# Fitting a nanobody to an ASCH domain protein

The target is an ASCH domain protein from the bacterium Jannaschia, and the sequence here may cover just one domain of it.

Target sequence: MTSLQEIVDANPEAETFRFGDDAARCDAILALVRSGRKTATCEAARHYGPRGDAWPEVGRRDVALDWDGTPALMVETVAVETRRWSEMDEAFVAAQGEFRDLAHWQKVYRPYFAATGGWSDDMKIMCETFRMVEDYAGKAP

The site takes in the target's N-terminal helix, the strand that follows it and nearby loops. The binder is a 113-residue nanobody, with each chain numbered sequentially instead of by an antibody scheme.

Starting nanobody: DVQLQASGGGSVQAGGSLRLSCVASQNRGSFIEVGWYRQVPGSQRERVALIVGTFTVVAGSVEGRFTISRDNAKNSIYLQMNNLKPEDSAVYYCRASAGGSYWGQGTQVTVSS

A model of the two together, with the target as the first chain:
Amino acid sequence: MTSLQEIVDANPEAETFRFGDDAARCDAILALVRSGRKTATCEAARHYGPRGDAWPEVGRRDVALDWDGTPALMVETVAVETRRWSEMDEAFVAAQGEFRDLAHWQKVYRPYFAATGGWSDDMKIMCETFRMVEDYAGKAP
Amino acid sequence: DVQLQASGGGSVQAGGSLRLSCVASQNRGSFIEVGWYRQVPGSQRERVALIVGTFTVVAGSVEGRFTISRDNAKNSIYLQMNNLKPEDSAVYYCRASAGGSYWGQGTQVTVSS
């Protein structure tokens, strides 16, 4: 079994993170990544920078965790861009794998952004494309 | 809306000890990941210690000397630093995550030889 300690020691620049905001959503999103349906994620750009989390960089590998903190996947950043809310499109939303269409994405994300720092039509959104490079649950130690 | 307030830094001679504290203004035990990071000017911030669920991770450079702990009842995160060395001098930042992540303002630790 590959421990979190071993993984972070081997990958000193890796960040750890969880998808979703509860155990059930975390499990569902991890399944989307494992099946290849999810290759993108986004977050408000205001959360990144010297006083926040590090910006994703192409080639950086990060560890997605199960809800209990067990390593689940390693993902590698393939592309990073900044879009405004008004510039979000169906192609990127489809790559996130979690939404039926742009309207569904807007219905979920607008309240989320409003509750986590504010929503505006021209707010900047970090848009990241990634690939799974290791599946720790599928590769028992 | 959640603020983390770090404290407990200061100046100490090599071999000494300090205990850092980080108090959240709100959030009653919902942080799933908590940790301490440190940064020397001109360098990238480095991970010092994390609690993730029931797991603890400690950087090799401080293994055996630093211990992270938390007290959910007090919304507090601690870093006990023993046998301090000059290379431990840095600004120490606490971080907590519960859907979003939150960072403390930092507390300076200076270890003189």

Every structure and binding effect below comes from prediction, so treat them as informed guesses, not measurements.

At the start, the nanobody's CDR1 loop meets target T16 and R18. CDR2 lies against L4, Q5 and V8 on the target's helix and G69 and T70 in a loop. CDR3 and framework residue W103 gather around target D53. Each mutant is made from the best design so far and compared with it.

## The CDR3 loop

The first mutant is G100L, at a CDR3 glycine with no stable contact to the target. The predicted effect is positive, and this becomes the best design so far. The leucine rests against target E43, H47 and T116. Although these residues are polar, their carbon atoms offer surface that a hydrophobic side chain can cover, which probably explains the gain.

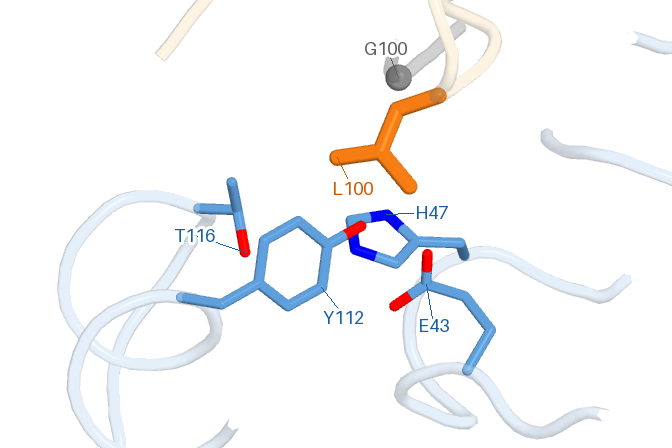
G100L near target E43, H47, Y112 and T116, with the old side chain in gray, the new one in orange and target residues in blue. The close-ups each come from a single predicted structure, whose polar contacts are dashed; the description keeps to bonds found in a majority of the models.

Nearby, A98G removes a methyl group that only grazes target R18. This is predicted to be neutral and is not kept. The glycine's backbone hydrogen-bonds to R18, and nanobody R47 gains a bond to the backbone of target V8, but extra hydrogen bonds evidently need not make a better design.

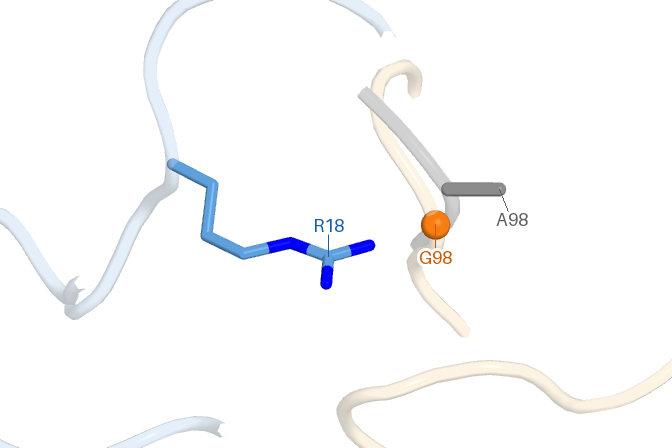
A98G beside target R18.

R95S/S101I replaces two polar CDR3 residues. In the best design so far, R95 hydrogen-bonds to the backbone of target T16, and S101 to target D53. The mutant scores far below that design, and no reliable binding pose emerges. Serine lacks arginine's reach and charge, while isoleucine cannot donate a side-chain hydrogen bond to aspartate. Either change, or both, could be responsible.

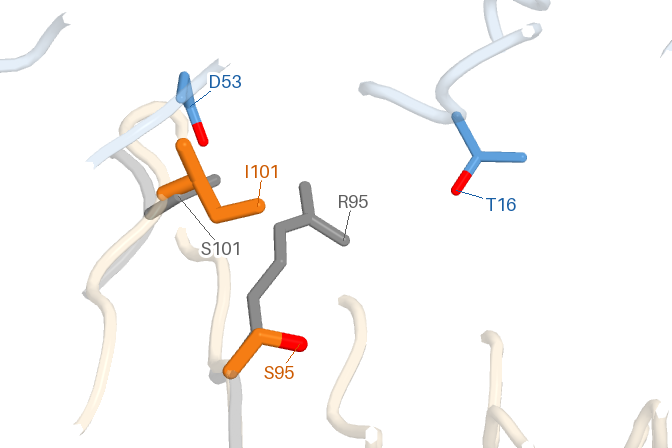
R95S/S101I laid onto the earlier design's pose, with target T16 and D53.

## CDR2 and the rim of the site

F55M swaps a CDR2 ring that leans on target G69 for a flexible chain. Predicted binding is essentially unchanged, and F55 stays. The methionine makes no lasting contact, suggesting that the ring's contribution is small.

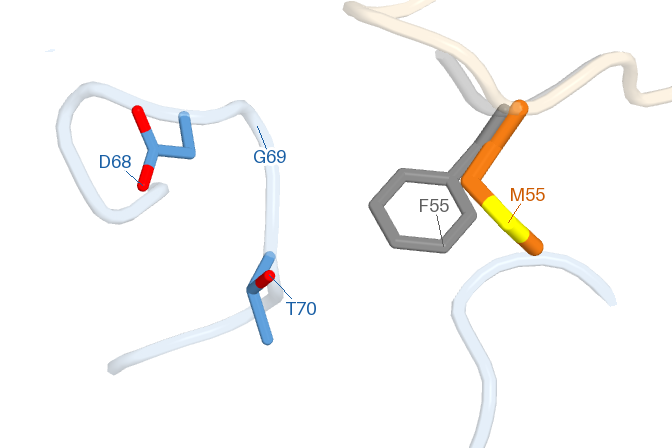
F55M next to target D68, G69 and T70.

V58A/S101T pairs a CDR2 substitution with one in CDR3. V58 bonds to target Q5 through its backbone, and S101 hydrogen-bonds to target D53. The combination is predicted to be deleterious. A58 keeps the backbone bond, T101 sits against D53 without bonding to it, and nanobody I32 picks up target W67. The lost bond is a plausible cause, but trimming the valine could matter too.

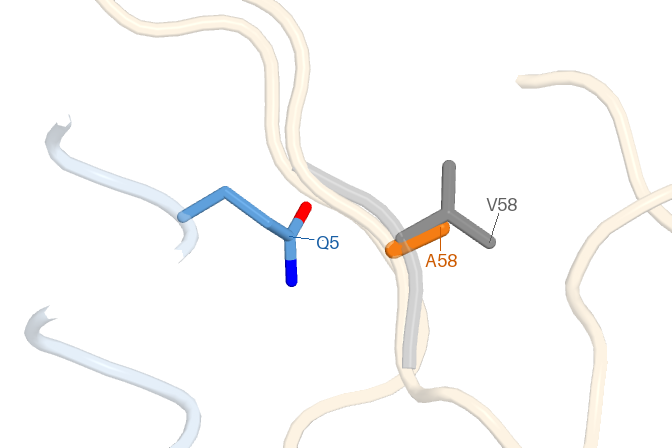
V58A beside target Q5.

L50E puts an acid in place of a CDR2 leucine that just brushes target T16. The predicted effect is strongly negative, leaving no trustworthy pose. So faint a contact hardly accounts for that. More likely, the carboxylate is costly to bury beside nanobody E33 and close to a target strand that carries its own acid, E15.

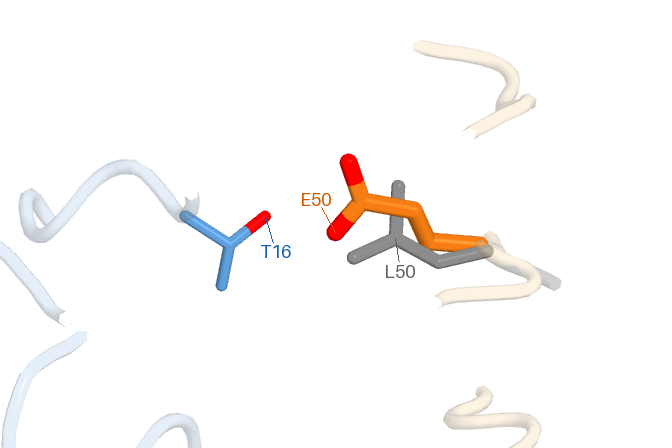
L50E laid onto the earlier design's pose, with target T16.

## The patch around target H47

L100M alters the nanobody leucine that covers target E43, H47 and T116. It scores below the best design so far. Methionine still reaches H47 and T116 but loses E43. Hydrophobicity alone seems insufficient, and leucine's branched, less flexible shape may suit this surface better.

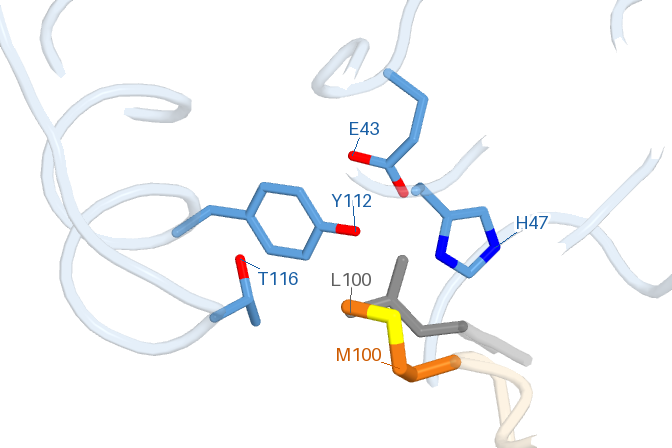
L100M among target E43, H47, Y112 and T116.

L100Q offers the same three target residues a polar amide instead. This substitution is predicted to diminish binding, so leucine stays. Glutamine touches H47 and hydrogen-bonds to it, but gives up E43 and T116. The bond apparently does not repay the lost coverage.

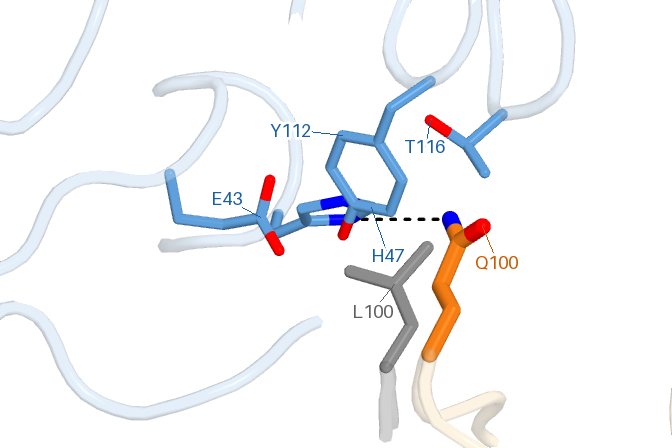
L100Q among target E43, H47, Y112 and T116.

V57T/L100F puts a ring on that patch and also changes CDR2's V57, which lies against target L4 and Q5. The mutant scores far below the best design so far. F100 retains leucine's partners, while T57 hydrogen-bonds to Q5 and loses L4. A hydroxyl may be a poor substitute for a methyl beside the target's leucine, though the bulkier ring could also fit badly, and the two effects cannot be separated.

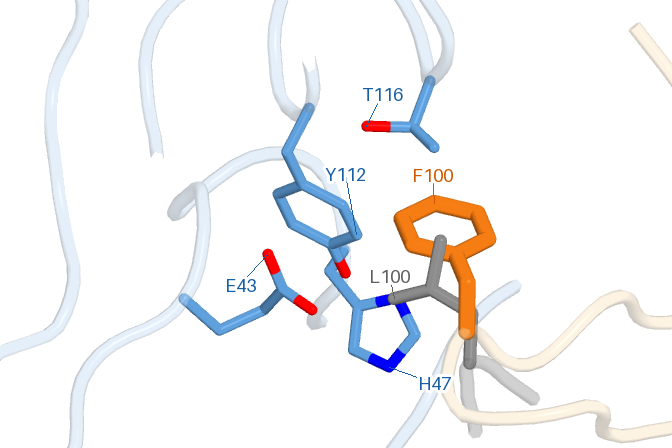
L100F among target E43, H47, Y112 and T116.

## CDR1 and the target strand

E33Q neutralizes a CDR1 glutamate that rests on target T16 and hydrogen-bonds to it. It is predicted to boost binding and is carried forward alongside G100L. Glutamine keeps those contacts and adds a bond to the T16 backbone. Elsewhere, nanobody F55 touches target T70, and nanobody R95 forms a salt bridge with target E15. An amide can donate hydrogen bonds as well as accept them, which probably suits the strand's edge, and removing a negative charge near E15 may help.

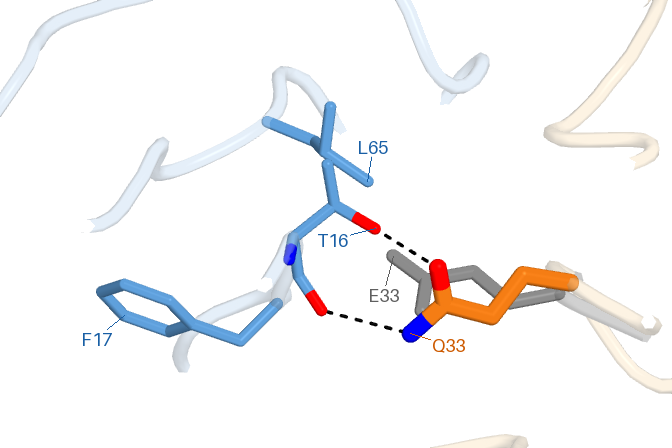
E33Q with target T16, F17 and L65.

In I32Y/L50N, the outgoing isoleucine contacts target R18, D68 and G69, and the leucine lightly touches target T16. The pair is predicted to be beneficial, and both substitutions join the best design so far. Y32 nestles against target F17, R18 and L65 and hydrogen-bonds to the R18 backbone, while N50 has no persistent contact. The gain comes despite losing two hydrogen bonds, from nanobody R47 to the backbone of target P12 and from nanobody S101 to target D53.

The tyrosine's mix of hydrophobic contact and hydrogen bonding is the likelier explanation, but neither substitution is tested alone. Position 50 can at least hold a neutral polar residue in this setting, consistent with charge being the trouble in L50E.

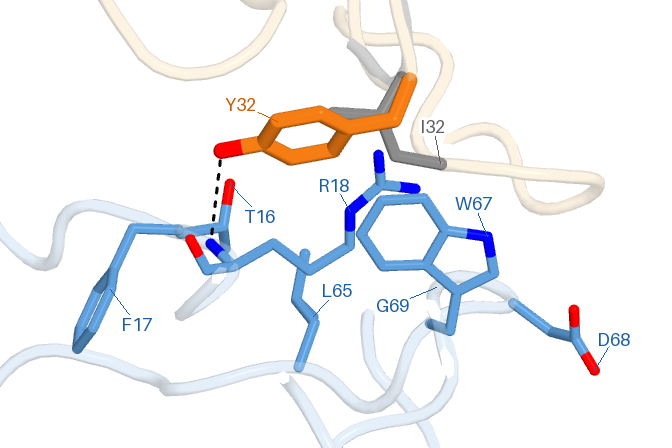
I32Y with target T16, F17, R18, L65, W67, D68 and G69.

S30G removes a CDR1 side chain that has no regular partner on the target. The mutant scores level with the best design so far, and serine is retained. Glycine finds no partner either, as expected for a position away from the interface.

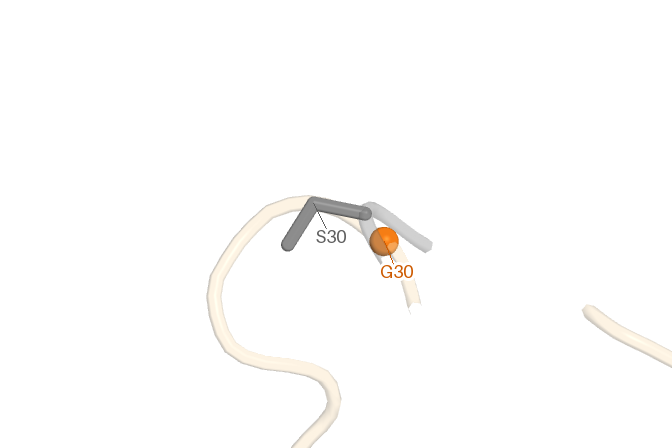
S30G, with no target residue close enough to be drawn.

## Across CDR3 and CDR1

R95Y/L100Y introduces two tyrosines into CDR3. R95 currently forms salt bridges with target E15 and D53, and L100 covers target E43, H47 and T116. The predicted effect is negative. The nanobody adopts a different pose, in which neither tyrosine holds a contact. Losing the positive charge between two acids may unseat it, although the larger side chain at 100 could share the blame.

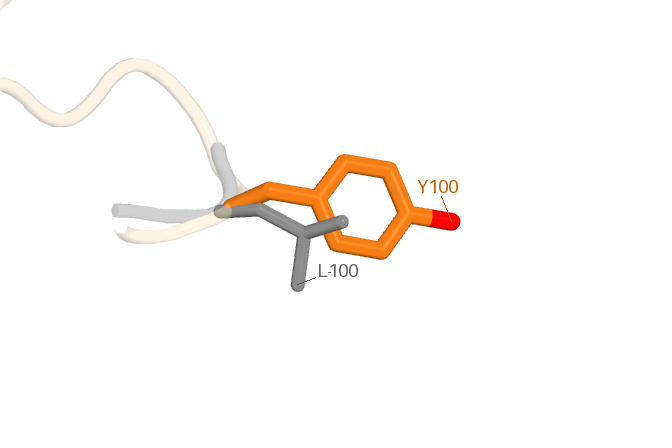
L100Y, with the old binder laid onto the new pose and no target residue close enough to be drawn.

Y32L/Q33L replaces the CDR1 residues that contact target T16, F17, R18 and L65 and bond to the strand's backbone. This is predicted to be highly deleterious, and no convincing pose is found. Leucine side chains cannot form hydrogen bonds, so the strand's polar groups may be left without partners. Each substitution's share is unknown.

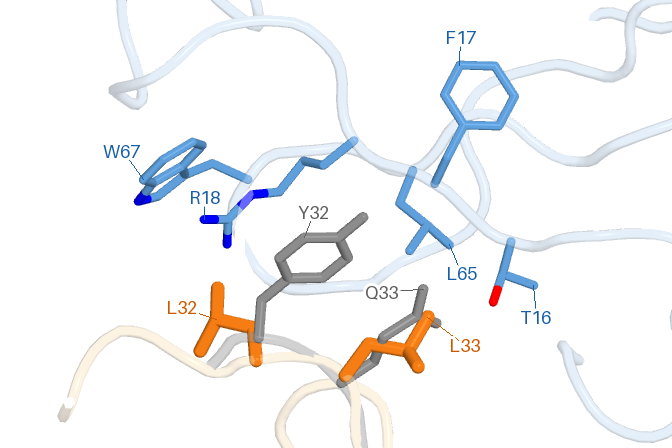
Y32L/Q33L laid onto the earlier design's pose, with target T16, F17, R18, L65 and W67.

G99R adds a long, charged side chain at a CDR3 glycine that makes no consistent target contact. The predicted effect is neutral, so it is not adopted. Arginine forms a salt bridge with target D21 and lies against target Y112. Perhaps the cost of ordering it and shedding its water cancels the benefit.

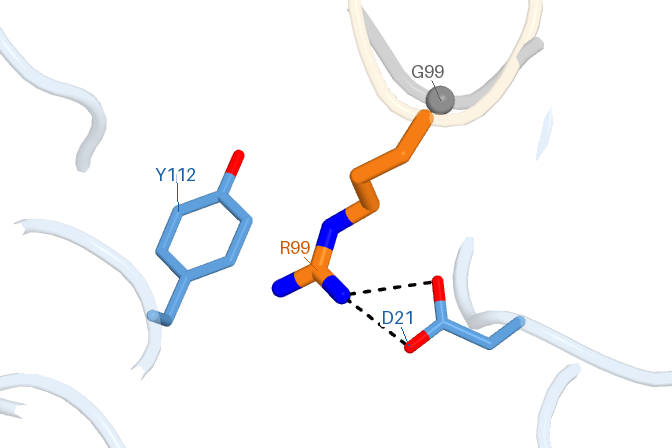
G99R with target D21 and Y112.

## What this target wants

The best design overall is I32Y/E33Q/L50N/G100L. It scores far above the starting nanobody, and its interface is predicted with confidence.

Final nanobody: DVQLQASGGGSVQAGGSLRLSCVASQNRGSFYQVGWYRQVPGSQRERVANIVGTFTVVAGSVEGRFTISRDNAKNSIYLQMNNLKPEDSAVYYCRASAGLSYWGQGTQVTVSS

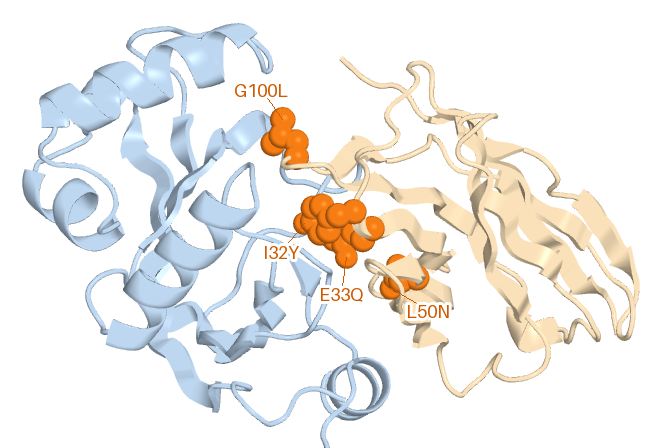
The whole final complex, with the target in pale blue, the binder in pale orange and side chains that differ from the start as orange spheres.

Along the target's T16–R18 strand, the predictions favor neutral side chains that can hydrogen-bond to the backbone: glutamine at nanobody position 33 and probably tyrosine at 32, whose ring also reaches target F17 and L65. On the patch formed by target E43, H47 and T116, they favor leucine at 100 over glycine, methionine or glutamine.

They also support keeping nanobody R95 between target E15 and D53, and the hydrophobic V57 against target L4, though both are changed only in double mutants. Nanobody R45, R47, V52 and W103, all untested, and the backbone of V58 supply further contacts.

The predictions argue against acids at nanobody positions 33 and 50, and against making both 32 and 33 leucine. The substitutions tried at 30, 55, 98 and 99 change little, even when they add a hydrogen bond or salt bridge.